The starting design is an antibody Fv set against a HemN C-terminal domain-containing protein from unclassified Candidatus Omnitrophota. The target sequence may be just one domain of that protein.

Target sequence: MNPELRSRLASAANDAQTREVITFFFRDHPQGASFDGLKEMLFLHDAFEETQMTELVDQGILIFDGKRYKLAPTARQILDRDATILMDEFLRE

Starting design: VH: QVQLQESGPGLVKPSETLSLTCTVSGGSISSGNYAWTWIRQSPGKGLEWIGHINSDGSTYYNPSLKSRLTISIDTSKTQFSLKLSSVTAADTAIYYCVRIRSVSGTAIWGQGTMVTVSS VL: DIQMTQSPSSLSASVGDRVTITCQASQDVYRRLNWYQQKPGKAPKLLIYDATNLHTGVPSRFSGSGSGTDFTFTISSLQPEDIATYFCQHLLRSESAFGGGTKVEIK

Predicted complex (target, then binder):
Amino acid sequence: MNPELRSRLASAANDAQTREVITFFFRDHPQGASFDGLKEMLFLHDAFEETQMTELVDQGILIFDGKRYKLAPTARQILDRDATILMDEFLRE
Amino acid sequence: QVQLQESGPGLVKPSETLSLTCTVSGGSISSGNYAWTWIRQSPGKGLEWIGHINSDGSTYYNPSLKSRLTISIDTSKTQFSLKLSSVTAADTAIYYCVRIRSVSGTAIWGQGTMVTVSS
Amino acid sequence: DIQMTQSPSSLSASVGDRVTITCQASQDVYRRLNWYQQKPGKAPKLLIYDATNLHTGVPSRFSGSGSGTDFTFTISSLQPEDIATYFCQHLLRSESAFGGGTKVEIK
């Protein structure tokens, strides 16, 4: 387990919109999405910009293949072991 | 468990403003990521999306109604509302409030309220 | 704005038949497509969300498929209690729209 990545993941999940994005890729849509698609699907706030996604890529939380963002495999492994990092039970059905 | 209930007058005179309120119980209107939505259904037209207000306060309206329409949230009362001005008989319908959860697309519907536009 | 074309507008089938209803979006709606059942005098009931997911408590004879612009709803074996009107709805941050509905009757 990468403790630096786990720490960055926990820090990123403190932001509600970022937590929704990470949760979406982890639980609902592992195949990924473009930023425009994600914004429309998740109802992201107007202030949520694509630079926030590229920051998550730089941190090793997401990967980008030129078309789609998705959860990085190493971040998925951390969440598979401890999804309480996301703390989002009230947002699930 | 979250429940939605429409309220407002069942009869509105032509040219006046239709005003409806949706009361949300069993949950918060200010937390989470939802679209707080109005939908109507008339006998001849099926289901018609009126518009919604998203969690960030942004509003989106059906273009056919946009010039007459306001949707707003009152977080202190756990309510969101619809105002449709200059109504005609074409606005006679059952009006539903609906919560759409952004992550899944799942929806919670109110019971609906009949609004008749008549003299 | 994105328009939804639902087909057919009505159908009549026998108990046990496979029933298929389609919706086509004029633009990409990703997987953000719900299917509803509506019986007279009642609010629509969610059956399928996010194109393919069965909502809690919905019988497994109902299913959905598709993404992008072309979506299909299937009842694998029609039951008498399935007499209803069925609707699709796309759901995006900036807009939503319903298909015109499909009235399903038993022969």

Heavy-chain residues carry the prefix H: and light-chain residues L:, numbered sequentially along each chain. Unprefixed residues, such as histidine H45 or leucine L42, are the target's. Every structure and binding outcome here is computed, and none has been measured.

The antibody sits mainly on the end of a target helix and the loop after it, from G37 to D46. H:A35 and H:S102 rest against F43, while H:N33 and H:S102 hydrogen-bond to the backbone of L42. L:Y30 and L:R32 cover M41, and CDR-L3 holds E40, with L:R93 reaching across to D46. H:D56 lies against H45, its negative charge close to that of D46. Each round tests replacements in the parent sequence, meaning the best design so far.

What does H:S31I/H:S58K do in round 1? These serines, in CDR-H1 and CDR-H2, have no steady contact with the target.

Prediction: Binding is improved, and the pair enters the parent sequence. H:I31 packs against R92, H:K58 forms a salt bridge with D46, and nearby H:S55 gains a hydrogen bond to H45. A positive charge plausibly suits this acidic spot, though the credit cannot be divided between the replacements.

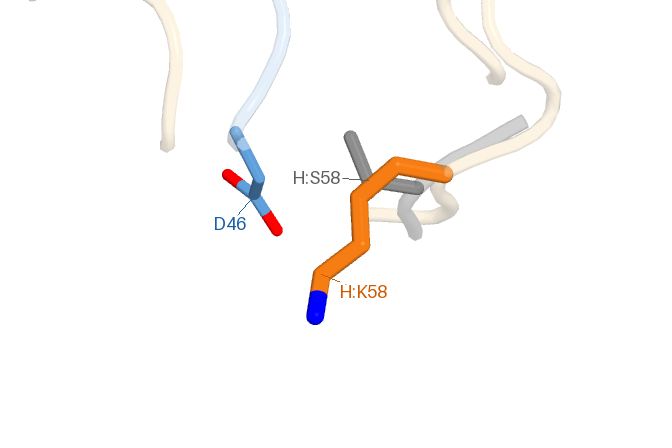
H:S58K beside target D46, with the old side chain in gray, the new one in orange and the target in blue. Each close-up shows one of several predicted models, with close polar atoms joined by dashes; a bond that most other predictions lack is treated as absent in the text.

How does H:S102Y/L:Y30S fare in round 2? H:S102, in CDR-H3, bonds to the L42 backbone and touches F43, while L:Y30, in CDR-L1, lies over G37 and M41.

Prediction: The pair comes out far behind and is dropped. The antibody cannot be placed on the target with confidence. Crowding at H:102 or lost aromatic packing at L:30 could be responsible.

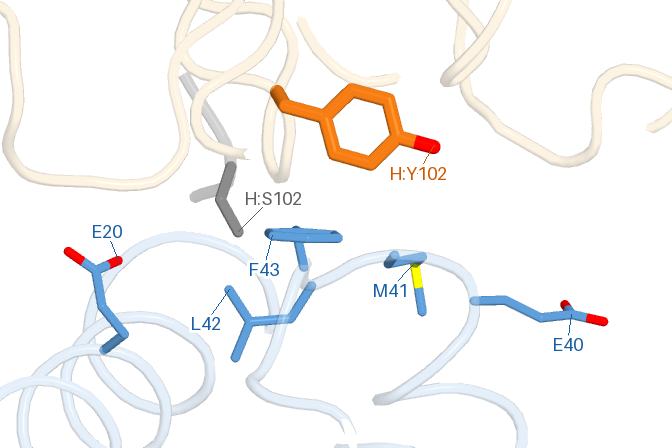
H:S102Y with target E20, E40, M41, L42 and F43.

Round 3 tries L:R93N. The arginine packs along K39, E40, F43 and L44 and forms salt bridges with E40 and D46. What happens with a shorter, neutral side chain?

Prediction: The replacement is expected to hurt, so the arginine stays. Asparagine keeps the backbone bonds to E40 and packs on E40 and F43, but the salt bridges vanish, as do heavy-chain hydrogen bonds to L42, H45 and D46. It probably lacks the reach and charge to hold this loop.

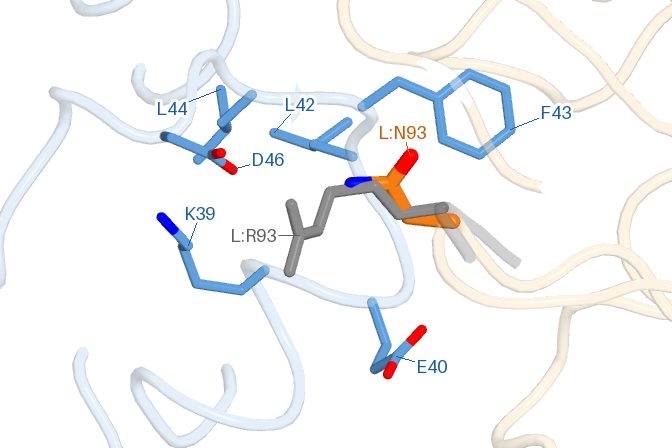
L:R93N with target K39, E40, F43, L44 and D46.

What about H:S102Y by itself in round 4, again replacing the serine that meets L42 and F43?

Prediction: This is a much poorer predicted binder, again with no reliable placement, and it is set aside. The tyrosine alone is enough to account for round 2, leaving the effect of L:Y30S unknown. There is probably too little room for a large ring so near the target's backbone.

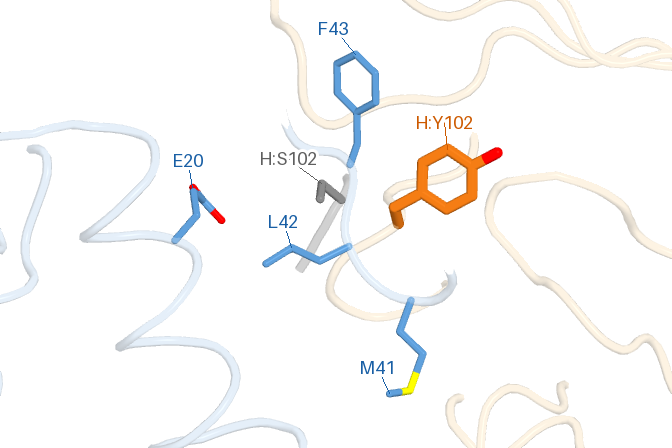
H:S102Y with target E20, M41, L42 and F43.

Round 5 tests L:R93K. How does lysine compare with the arginine that bridges E40 and D46?

Prediction: Lysine comes out ahead and is carried forward. It keeps the D46 salt bridge and the backbone bonds to E40, gives up the E40 salt bridge, and bonds to the L44 backbone. H:N54 now packs on F43, and H:Y60 bonds to D46. Together with round 3, this suggests that a long, positive side chain matters, and that the slimmer one fits more easily.

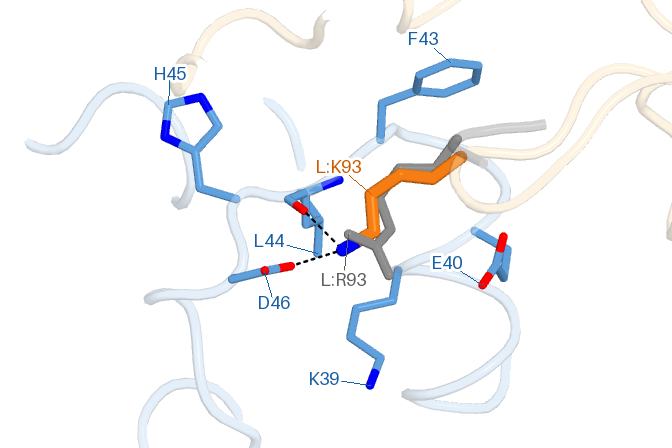
L:R93K with target K39, E40, F43, L44 and D46.

In round 6, H:V103S replaces a CDR-H3 valine that rests on E20, in a neighboring target helix. What comes of making it polar?

Prediction: Binding is greatly reduced, and the parent sequence stands. The serine hydrogen-bonds to E20 and H:R101 gains a salt bridge there, but H:H52 and H:N54 lose hold of F43. In this background, the gains at E20 may come at the expense of the fit around F43.

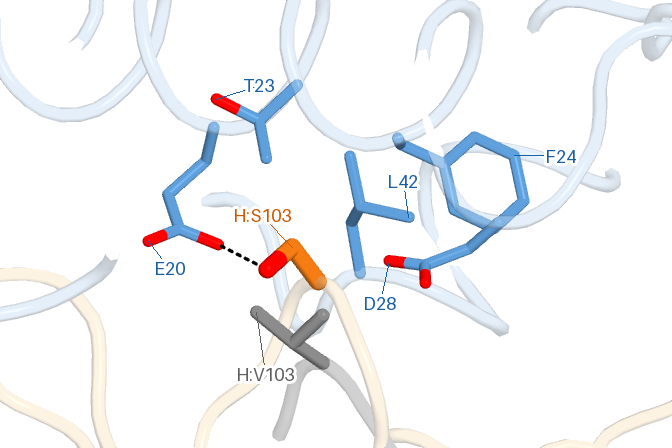
H:V103S with target E20, T23, F24, D28 and L42.

Round 7 brings H:S55T/L:R31S. H:S55 bonds to H45, while L:R31 packs against D28 and H29 and bonds to the D28 backbone. How does the interface respond?

Prediction: The pair is strongly damaging and is not kept. The threonine finds no steady partner, and the new serine only grazes H29 and M41. H:H52 and H:N54 also leave F43. Losing polar anchors on both sides of the site is a likely cause, though neither loss is tested alone.

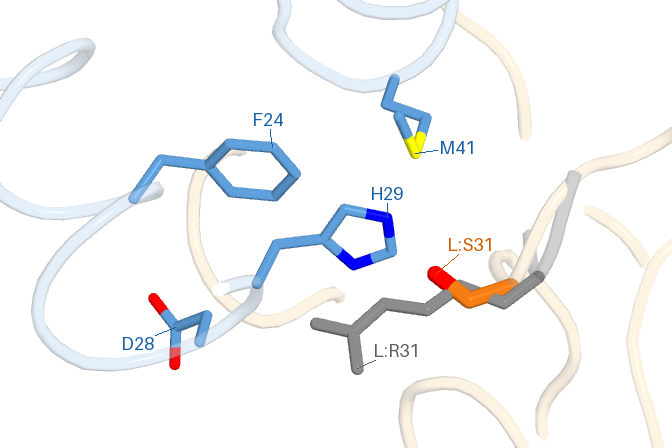
L:R31S with target F24, D28, H29 and M41.

What follows from H:I31P/H:Y60F in round 8? The isoleucine currently packs on L91 in the target's tail, and the tyrosine bonds to D46.

Prediction: The design falls far behind and is discarded. Neither new residue keeps a steady contact, and CDR-H2 again slips from F43. Phenylalanine lacks the hydroxyl that bonded to D46, and proline restricts the backbone of CDR-H1, so either could contribute.

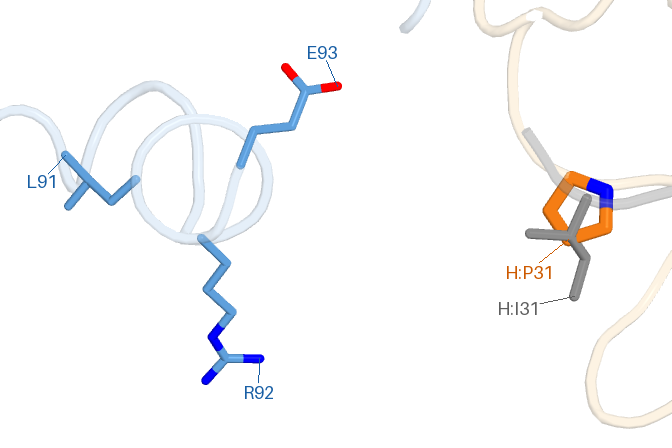
H:I31P with target L91, R92 and E93.

Round 9 combines H:I31P/L:K93L, replacing the isoleucine on L91 and the lysine that touches E40, F43, L44 and D46. What is the effect?

Prediction: The combination is expected to hurt badly, with no dependable model of the complex, and it is left behind. Leucine cannot form the D46 salt bridge, which fits the pattern at L:93, but the proline may share the blame.

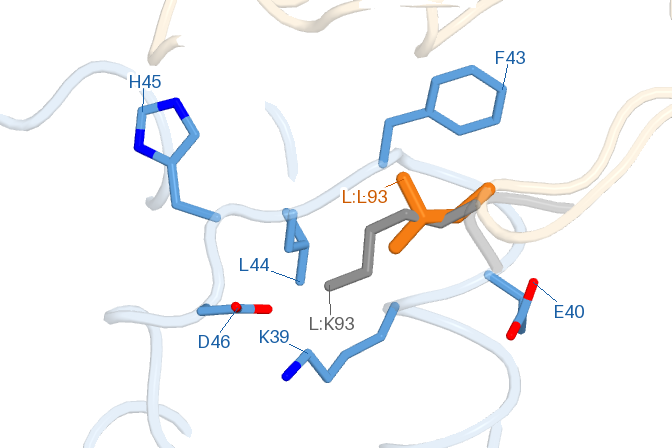
L:K93L with target E40, F43, L44, H45 and D46.

Where does L:Y30N/L:L92W lead in round 10? L:Y30 covers G37 and M41, and L:L92, in CDR-L3, leans on E40.

Prediction: It yields a far poorer predicted binder whose position on the target is uncertain, so the parent sequence remains. Asparagine offers less packing surface and tryptophan may crowd the helix end, but there are no reliable contacts to settle the matter.

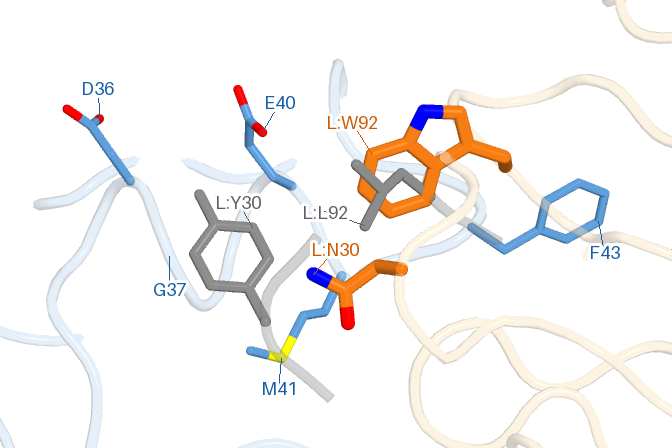
L:Y30N/L:L92W with target D36, G37, E40, M41 and F43.

Round 11 makes the single replacement L:L91F. This CDR-L3 leucine only brushes F43. What does an aromatic ring do here?

Prediction: It is advantageous and joins the parent sequence. The ring also scarcely meets F43, so direct contact does not explain the gain. H:N33 acquires hydrogen bonds to Q17, E20 and the F43 backbone, while H:H52 and H:N54 release F43. The larger residue may act indirectly, adjusting how the loops sit. Losing those CDR-H2 contacts is evidently not always costly.

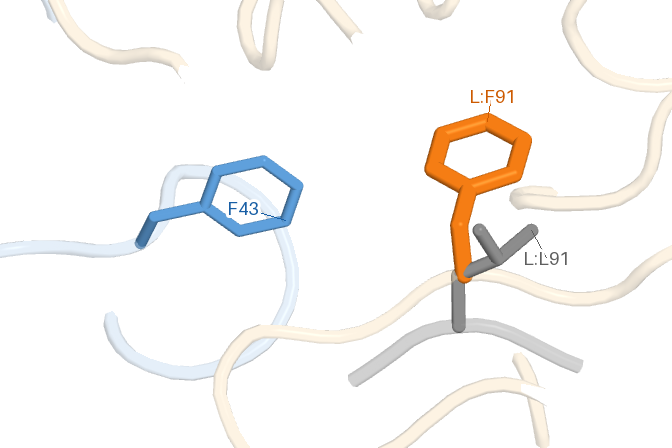
L:L91F beside target F43.

How does H:G32P/L:L92K perform in round 12? The CDR-H1 glycine makes only glancing contact with E20, and the leucine rests on E40.

Prediction: Binding is reduced, and the pair is not adopted. Proline packs on A16 and lysine forms a salt bridge with E40, yet H:N33 loses its bonds to Q17, E20 and L42. A rigid proline next door may displace that asparagine, although the lysine's part cannot be separated out.

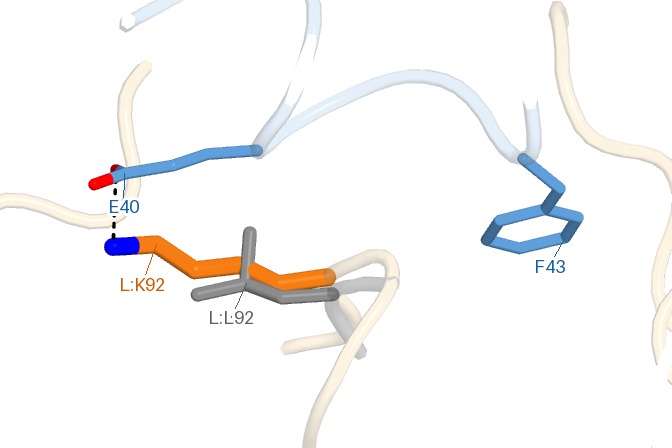
L:L92K with target E40 and F43.

Round 13 tests H:N54Q/H:V103S. H:N54 now hardly reaches F43, while H:V103 packs against E20, F24 and L42. What do they do together?

Prediction: Binding is improved, and both replacements are carried forward. The longer glutamine packs on F43 and bonds to the L44 backbone. The serine hydrogen-bonds to E20 and fits against T23 and F24. The same serine fared badly in round 6, so its effect appears to depend on context. Glutamine may secure F43 while serine engages E20, but L:F91 is also new since that round.

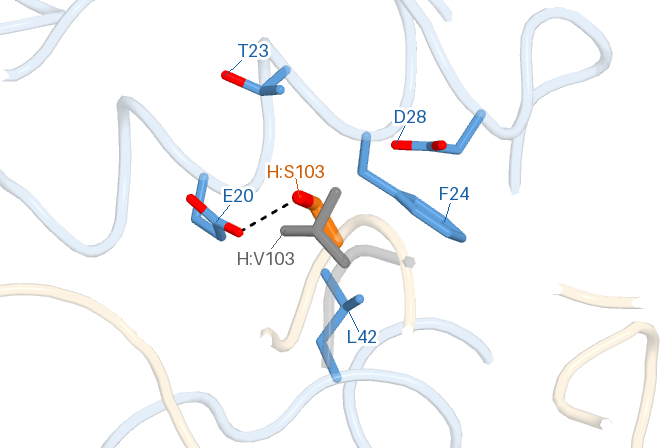
H:V103S with target E20, T23, F24, D28 and L42.

What is the result of H:S102P/L:F91I in round 14? The serine now packs on F43 and bonds to its backbone, and the phenylalanine lies at the fringe of that same residue.

Prediction: The pair lands well behind and is dropped. Both new residues pack on F43, and proline also on L42, but the antibody shifts and H:N33 loses its bonds to Q17 and F43. Proline cannot donate a hydrogen bond, and isoleucine may undo the ring's indirect benefit.

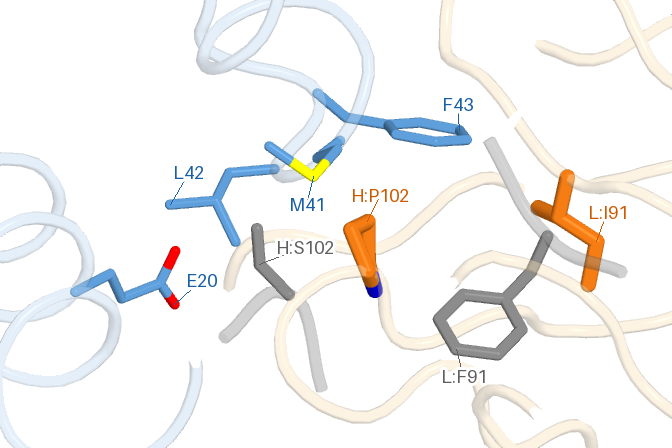
H:S102P/L:F91I with target E20, M41, L42 and F43.

Round 15 tries L:D50V/L:L92M. The CDR-L2 aspartate sits near the similarly charged D28, and the leucine lightly touches E40, M41 and F43. How does this pair compare?

Prediction: It is much poorer as a predicted binder and is not retained. The charge repulsion is gone and methionine packs on E40 and M41, but H:N33 loses F43 and H:Q54 loses its bond to L44. The local contacts look favorable and do not explain these distant losses.

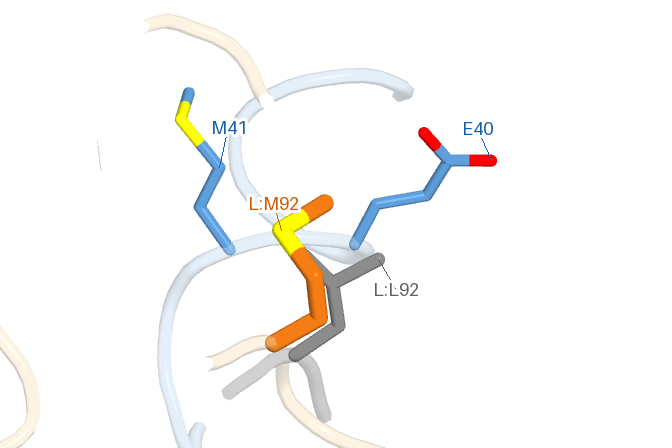
L:L92M with target E40 and M41.

In round 16, H:G32F puts a ring on a glycine that lies just within reach of A16, Q17, H45 and L91. What does filling this space do?

Prediction: The replacement is highly damaging, and glycine stays. Phenylalanine packs against Q17, F43 and L44, while H:N33 loses its hold on Q17 and F43. As with proline in round 12, replacing glycine seems to unsettle its neighbor, perhaps because the loop needs glycine's small size or flexibility.

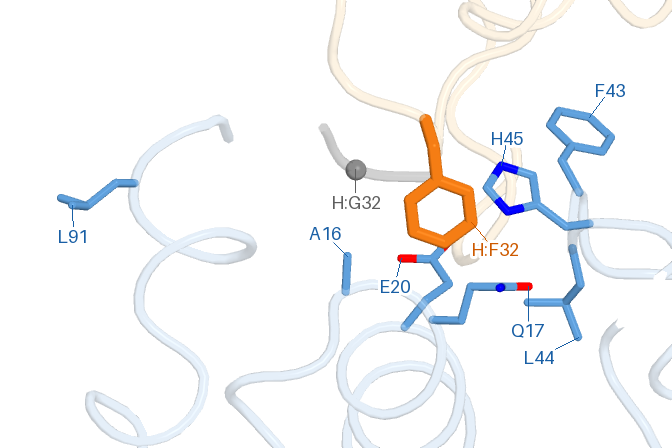
H:G32F with target A16, Q17, E20, F43, L44 and H45.

Round 17 tests H:S103K. The serine hydrogen-bonds to E20 and nestles against T23 and F24. What does a positive charge bring?

Prediction: Binding is sharply reduced, and serine is retained. Lysine forms a salt bridge with E20 but gives up the hydrogen bonds and close packing, while H:Q54 and H:S55 lose their bonds to L44 and H45. It is probably too long for a site that has accommodated valine and serine.

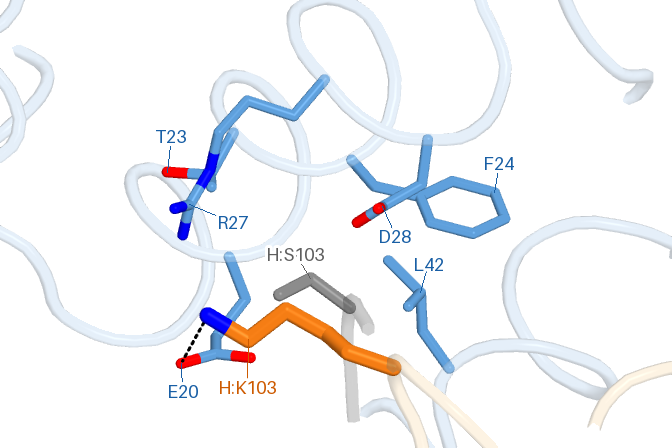
H:S103K with target E20, T23, F24, R27, D28 and L42.

The best design overall comes from round 13 and carries H:S31I/H:N54Q/H:S58K/H:V103S/L:L91F/L:R93K. Its predicted binding is far better than that of the starting design, and its interface is modelled with confidence.

Final design: VH: QVQLQESGPGLVKPSETLSLTCTVSGGSISIGNYAWTWIRQSPGKGLEWIGHIQSDGKTYYNPSLKSRLTISIDTSKTQFSLKLSSVTAADTAIYYCVRIRSSSGTAIWGQGTMVTVSS VL: DIQMTQSPSSLSASVGDRVTITCQASQDVYRRLNWYQQKPGKAPKLLIYDATNLHTGVPSRFSGSGSGTDFTFTISSLQPEDIATYFCQHFLKSESAFGGGTKVEIK

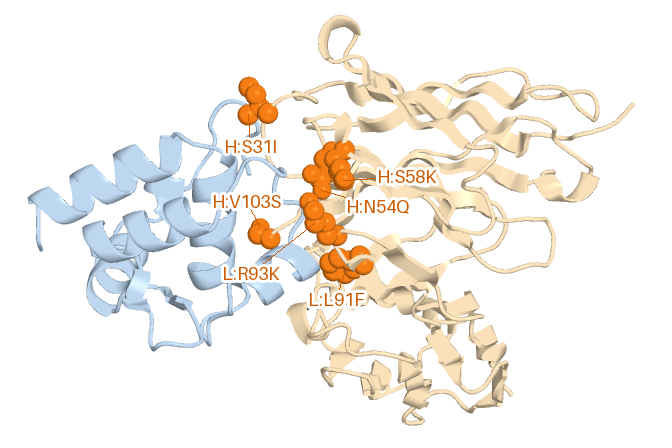
The whole final complex, with the target in pale blue, the binder in pale orange and side chains that differ from the start as orange spheres.

The predictions favor a binder that surrounds F43 and hydrogen-bonds to the exposed backbone around it. H:N33, H:Q54 and a small, polar H:S102 do both, supported by packing from H:A35 and H:I100. The acidic stretch from E40 to D46 suits long, positive side chains, with lysine preferred at L:93 and another at H:58 pairing with D46. H:S55 holds H45, L:Y30 and L:R32 cover M41, and an aromatic L:91 appears to help indirectly.

On the neighboring helix, E20 favors a compact residue at H:103, with serine succeeding only alongside H:Q54 and L:F91. At the target's tail, H:I31 packs on F90, while H:R99 and H:R101 pair with E93.

The predictions argue against bulk at H:32 and H:102, lysine at H:103 and a neutral residue at L:93. Prolines in the contacting heavy-chain loops and changes to L:L92 also fared poorly, though only ever in combinations. A new salt bridge or extra packing is not expected to help when it costs the hydrogen bonds that hold the loop around F43.